Scientist: Which surface of the target does this binder cover?

Colleague: A cleft in peptide deformylase from Synergistota, along with the loops and helices around its rim.

Scientist: The target sequence is: MENRKGKVLKVRVFPDPVLRQPVEEVRDFGEELSDLLADMWATMYAKDGVGLAAPQVGISKSLAVIDHHGDRYVVVNPQILSQDGEEEGEEGCLSFPGIFVNVKRPSRIRLRFQDETGAVKEMELQGFIARVFLHEIDHLRGRLLIDHVSPIRRQMIKTRLAKRSEDR

The starting minibinder, 67 residues long, is: FWLFKLTREQKRRVKEAAVRAFPDVFSQADVEALDDGPEVNHAFFSRLAGVFGGDFSAFRRFVRRAQ

Here is the predicted structure of the unmutated complex.
Amino acid sequence: MENRKGKVLKVRVFPDPVLRQPVEEVRDFGEELSDLLADMWATMYAKDGVGLAAPQVGISKSLAVIDHHGDRYVVVNPQILSQDGEEEGEEGCLSFPGIFVNVKRPSRIRLRFQDETGAVKEMELQGFIARVFLHEIDHLRGRLLIDHVSPIRRQMIKTRLAKRSEDR
Amino acid sequence: FWLFKLTREQKRRVKEAAVRAFPDVFSQADVEALDDGPEVNHAFFSRLAGVFGGDFSAFRRFVRRAQ
């Protein structure tokens, strides 16, 4: 089987417990990973995302995909080596439909990760692309968009999402 | 990571507004590609974000006004 067209997977929405489940490191960079990546890319694009983490499709692995201005990144087993600065920006998440919040994050990061072949990459990123990477890395650590807001705002968001679920 | 929740019609409106506002960057071909698949539309929004040179607020305002 050669590279195949990915299928669109179900995006898991808060409060699905898979979003908080610990992830496993990826150790096998073979066909299973290639198939999952194809599905994650297809899912991300079909849902109009710019990044997607494996827990969001029900797979508890340390893996994310990001497309920034046509530059595609496969981000496996990421580690933040350093961070500095601070920038506030609005973020949305496919696992929190209709919710957009302002999040303070480091404005610059240095990180190490593996690509789809297992090759180690180191990058220094800043601005919007750094924000996208940090958002996806949060998912791999079981940290979610609502963890960045006040307890009052968090409860309002939980109520809003529960109402959307009931309206199905 | 998700920037906007847009319907197909809202995407079309944003594309049309981009052609009007930035004719040196976008053309009617971008509007006609609306149904060519999600990767094509993703590339369009990436180029539109690039017009604002990292001014994320300006990009978001443009999209919200146009949708």

Colleague: Every structure here, and every gain, loss or lack of change, is computed rather than measured. Each variant is compared with the parent, meaning the best design so far.

Scientist: Is complex formation favoured or disfavoured by the binder mutation K11R?

Colleague: Disfavoured, by prediction. Lys11, in the binder's first helix, forms a salt bridge with target Asp48. Arginine keeps the charge but finds no stable partner, which suggests that side-chain geometry matters too.

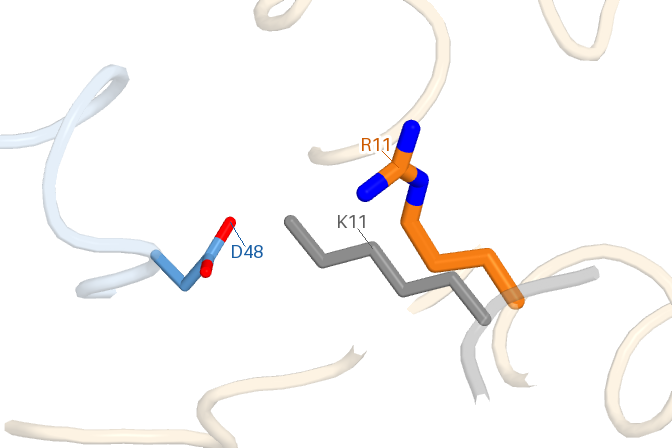
K11R beside target Asp48, with the old side chain gray, the new one orange and the target residue blue. Only one of the repeated predictions is pictured each time, with dashes for its possible hydrogen bonds; the text goes by what most predictions agree on, which may be fewer bonds.

Scientist: So if I introduce F1G, does binding go down?

Colleague: Yes, predicted binding drops sharply. The binder's N-terminal Phe1 nestles among target Val50, Glu91, Phe128, Arg131, Val132 and His135, while its backbone hydrogen-bonds to Val50, Gly51 and Glu136. Glycine has nothing to fill that pocket with, and the binder can no longer be placed reliably.

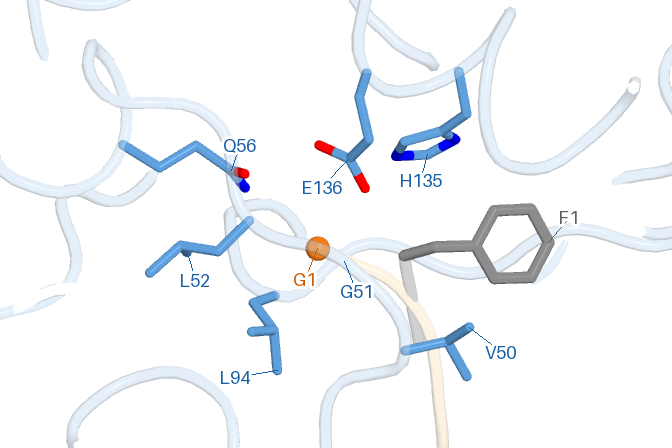
F1G among target Val50, Gly51, His135 and Glu136.

Scientist: How does P38F affect the thermodynamic favourability of binding?

Colleague: It is essentially unaffected in the model, so the parent stays. Proline and phenylalanine, in the binder's third helix, both rest against target Tyr45 and Ala46; the larger ring reaches no new partner.

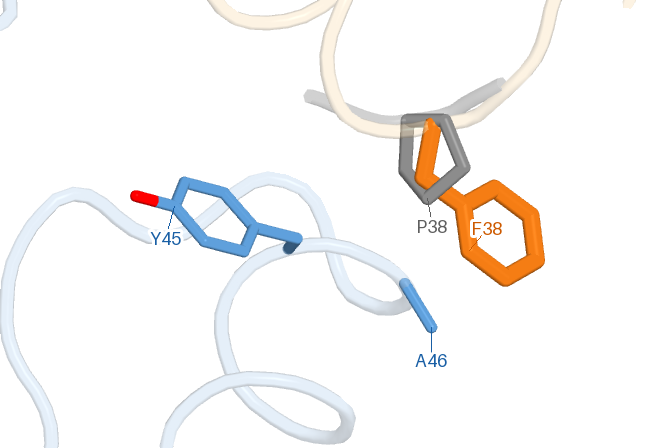
P38F beside target Tyr45 and Ala46.

Scientist: Is the G50S/G54D variant expected to keep, gain or lose binding?

Colleague: It is likely to gain, and it becomes the parent. Binder position 50, in the third helix, only grazes target His69 either way, and loop position 54 has no lasting contact before or after. The contacts don't explain the gain, and neither mutation can be credited alone.

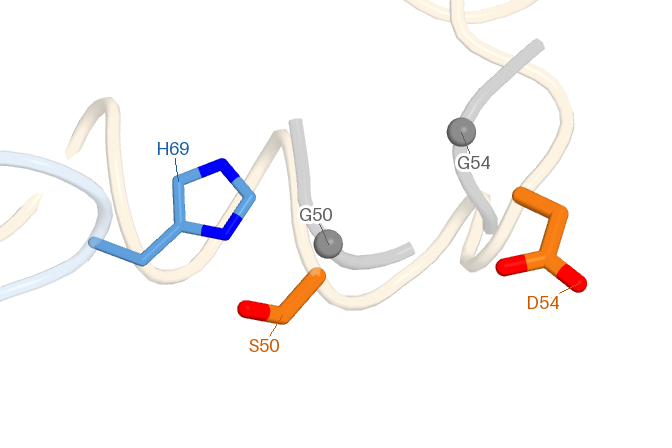
G50S/G54D with target His69.

Scientist: Does F1R/F4Q favour or disfavour the complex?

Colleague: It is predicted to disfavour it strongly. Arg1 loses the pocket packing and backbone hydrogen bonds of Phe1, and binder Trp2 loses its bond to target Gly92. Binder position 4 just brushes target Phe100 as either residue. A charge may suit this largely nonpolar pocket poorly, though F4Q could contribute.

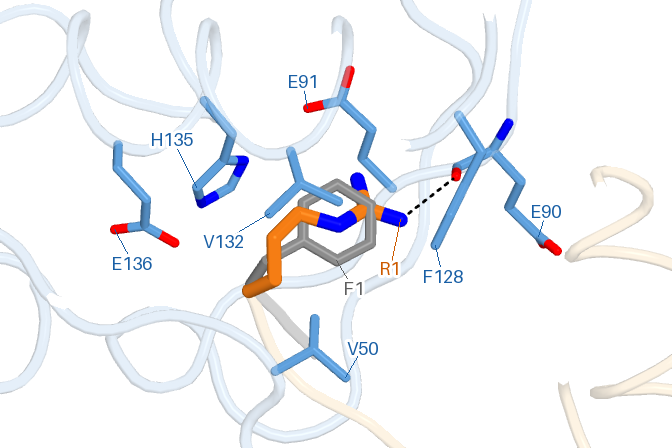
F1R among target Val50, Glu91, Phe128 and His135.

Scientist: If I introduce F1N, does binding fall?

Colleague: Yes, computed binding falls steeply. Asn1 hydrogen-bonds to target Gln56, Glu136 and others, but gives up the backbone pairing with Val50 and Gly51 and the packing against Phe128 and Val132. New polar bonds apparently cannot replace that fit.

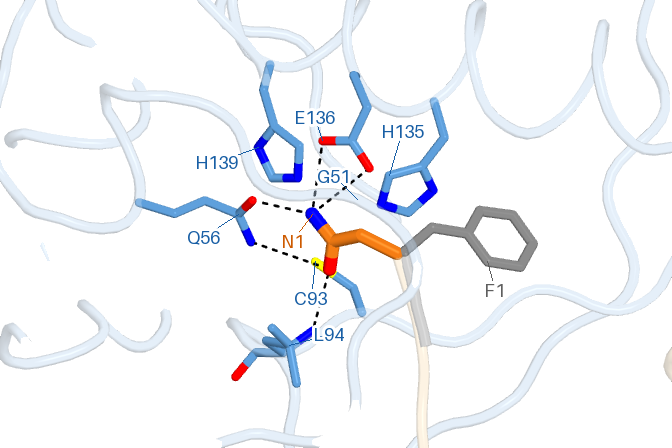
F1N among target Gly51, Gln56, Leu94 and Glu136.

Scientist: What does W2Q do to the favourability of binding?

Colleague: It rises greatly in the prediction, and this variant becomes the parent. Like tryptophan, binder Gln2 pairs with the backbone of target Gly92 and lies against Cys93 and Leu94. It trades contact with target Pro97 for Phe100 and adds a hydrogen bond to the Gly98 backbone, while binder Lys5 settles against Pro97 and Gly98. A slimmer, flexible side chain may fit this target loop better.

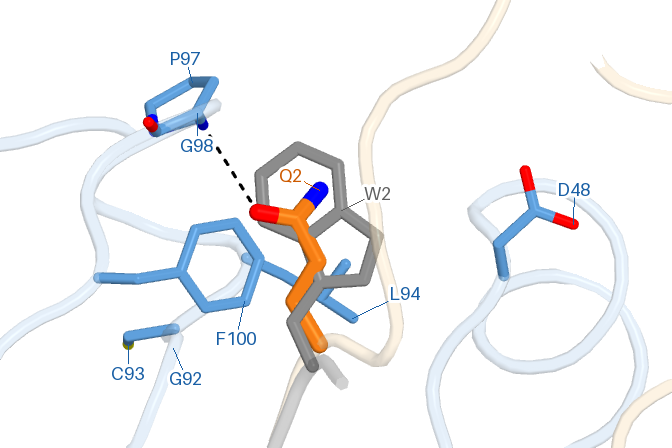
W2Q beside target Gly92, Leu94, Pro97, Gly98 and Phe100.

Scientist: Should F1L/S50P keep, gain or lose binding?

Colleague: It is expected to lose binding. Leu1 retains the backbone bonds but does not reach target Phe128. Binder Ser50 sits against target His69 in this parent, whereas proline hardly meets it and could strain the helix. Either mutation might be responsible.

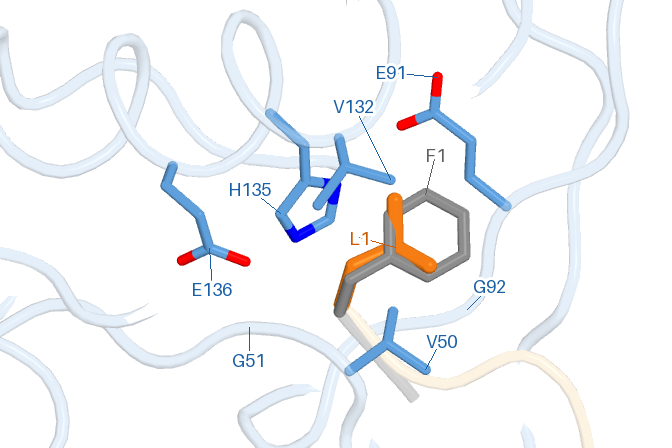
F1L among target Val50, Glu91, Val132 and His135.

Scientist: Is complex formation favoured or disfavoured by F4K/P38W?

Colleague: Heavily disfavoured, by prediction. In the parent, binder Phe4 lies against target Asp48 and binder Pro38 against target Tyr45. The variant has no dependable bound arrangement, and this pair alone cannot show which mutation is to blame.

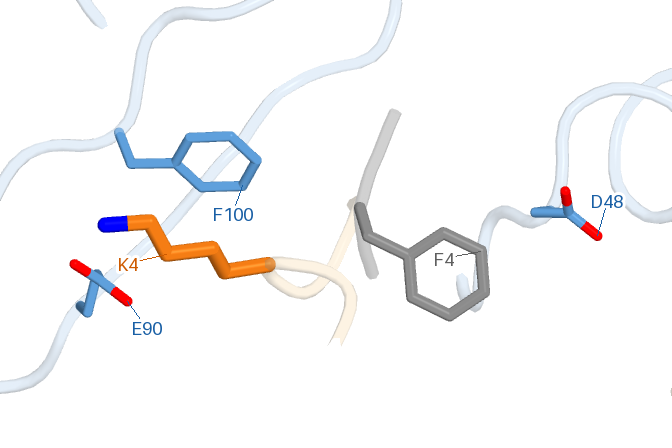
F4K with target Asp48, Glu90 and Phe100.

Scientist: And with F4K/D54Q, does binding go down?

Colleague: Yes, modelled binding drops a long way. Binder Asp54 touches target Phe128 in the parent, so two contacting residues change. Again the binder's placement is too uncertain to read new contacts.

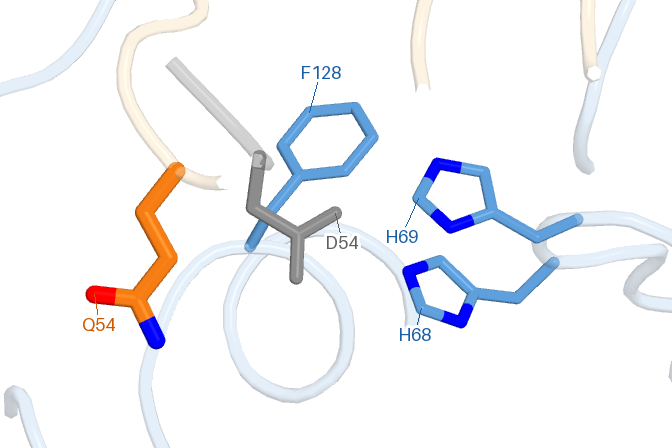
D54Q, laid onto the parent's pose, near target His68, His69 and Phe128.

Scientist: How is the favourability of binding affected by F4K alone?

Colleague: It is predicted to plunge, with no reliable pose, so this mutation is enough to account for both paired losses. Lysine might seem a natural partner for target Asp48, but the phenyl ring may help shape the binder's N-terminal loop.

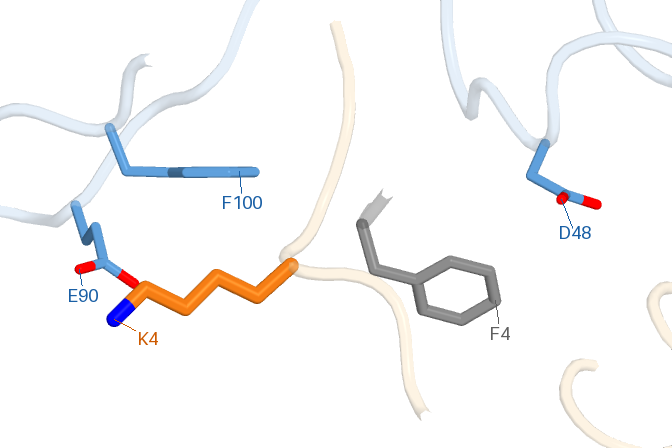
F4K as a single mutation, with target Asp48, Glu90 and Phe100.

Scientist: Would F4P keep, gain or lose binding?

Colleague: A large loss is expected. Pro4 only skims target Asp48 and Phe100. Binder Gln2 loses its bond to target Gly98, and binder Lys5 leaves Pro97 and Gly98, consistent with Phe4 positioning its neighbours.

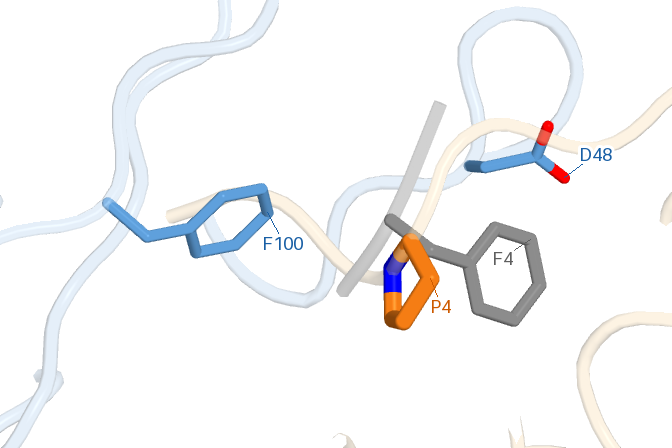
F4P near target Asp48 and Phe100.

Scientist: Is the complex favoured or disfavoured by K11H?

Colleague: Strongly disfavoured in the model. Histidine, shorter and mostly neutral, loses the salt bridge to target Asp48, and binder Gln2 sheds several contacts. As arginine also loses that bridge, lysine seems to offer a suitable mix of charge and reach.

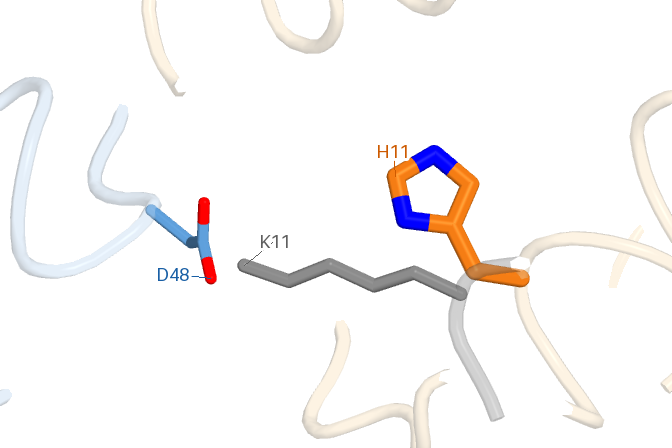
K11H beside target Asp48.

Scientist: So if I introduce A49L, does binding go down?

Colleague: No, predicted binding goes up, and this variant becomes the parent. Ala49, in the binder's third helix, scarcely reaches target His69, while leucine packs against both His69 and Phe128, probably filling spare space between them. Binder Ser46 and Asp54 also gain contacts with that histidine.

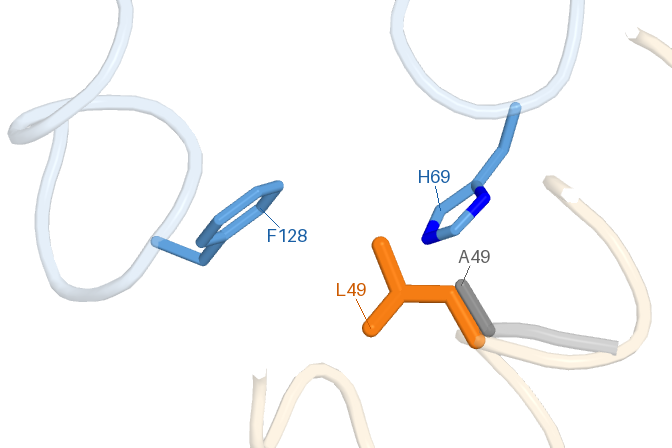
A49L beside target His69 and Phe128.

Scientist: How does E39M/R64L change the favourability of binding?

Colleague: Hardly at all, as computed, so neither mutation is kept. Binder position 39 leans on target Tyr45 as either residue. Leu64, in the binder's fourth helix, gives up a salt bridge to target Glu90, perhaps tolerably because binder Arg60 also pairs with it.

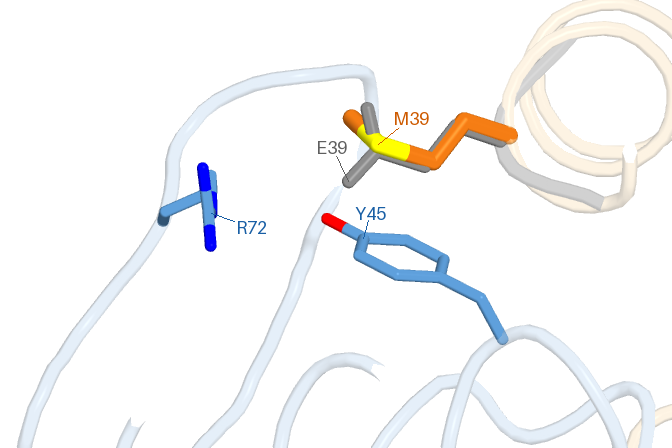
E39M near target Tyr45 and Arg72.

Scientist: Is F56H expected to keep, gain or lose binding?

Colleague: It is likely to keep it, and the parent stands. Phe56, in the binder's fourth helix, contacts target Glu90, Phe100 and Phe128. Histidine swaps Phe128 for Glu91 and hydrogen-bonds to the Glu90 backbone, plausibly an even exchange.

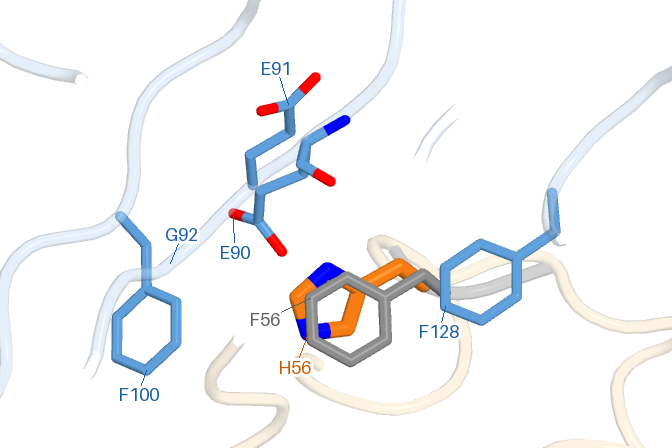
F56H among target Glu90, Glu91, Phe100 and Phe128.

Scientist: Does F1M/L49Q favour or disfavour complex formation?

Colleague: It is predicted to disfavour it. Met1 keeps the pocket contacts, and Gln49 keeps its packing while adding a hydrogen bond to target His69. However, binder Gln2 loses its bond to target Gly98 and its packing against Gly92 and Phe100. That may contribute, but the two mutations' effects cannot be separated.

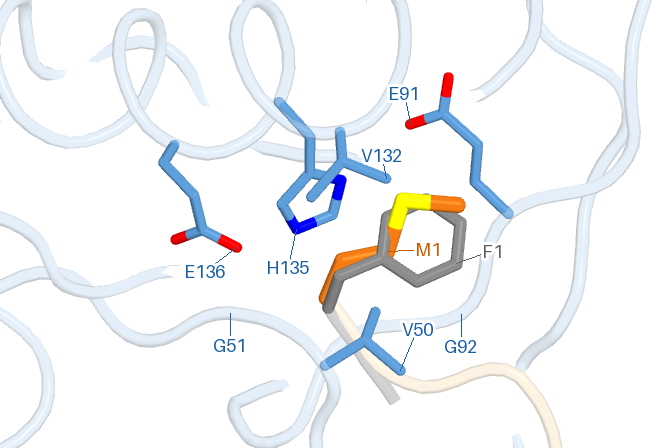
F1M among target Val50, Glu91, Val132 and His135.

Scientist: If I introduce Q2M, does binding drop?

Colleague: No, it holds steady in the model, and Gln2 stays. Methionine keeps the backbone pairing with target Gly92 and packs along the same loop, without the hydrogen bond to Gly98. Glutamine's advantage over tryptophan therefore probably owes more to shape than to that bond.

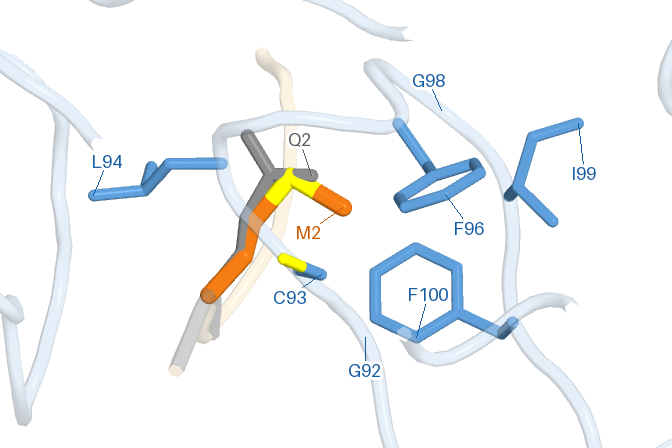
Q2M beside target Gly92, Cys93, Leu94, Gly98 and Phe100.

Scientist: Which design comes out best overall?

Colleague: The one carrying W2Q/A49L/G50S/G54D. It is predicted to bind far better than the start, and its interface is modelled with confidence. Its sequence is: FQLFKLTREQKRRVKEAAVRAFPDVFSQADVEALDDGPEVNHAFFSRLLSVFGDDFSAFRRFVRRAQ

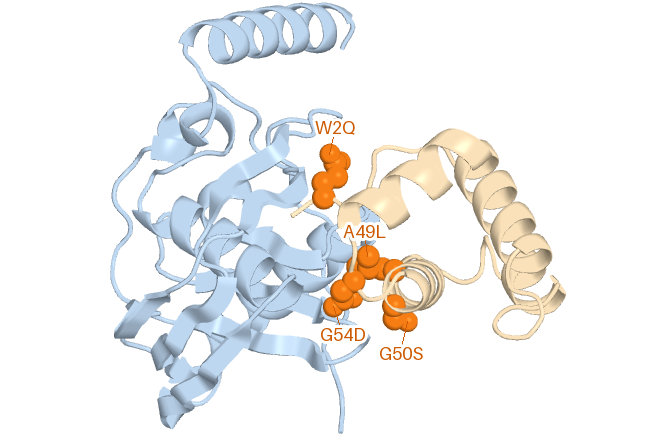
The whole final complex, with the target pale blue, the binder pale orange and side chains that differ from the start as orange spheres.

Scientist: What does this target want from a binder?

Colleague: The predictions favour an N-terminal loop that pairs its backbone with target Val50, Gly51 and Gly92. That loop does best with Phe1 in the pocket, a slim glutamine or methionine at position 2, and Phe4 against target Asp48, which binder Lys11 also holds through a salt bridge. Further along, they favour binder Leu49 against target His69 and Phe128, together with the binder's Ser50 and Asp54 pair; in the final model that aspartate hydrogen-bonds to target His68 and His69.

Binder positions 38, 39, 56 and 64 tolerate some change without a predicted gain. The things to avoid are tiny or polar residues at position 1, bulky tryptophan at 2, lysine or proline at 4, and arginine or histidine at 11.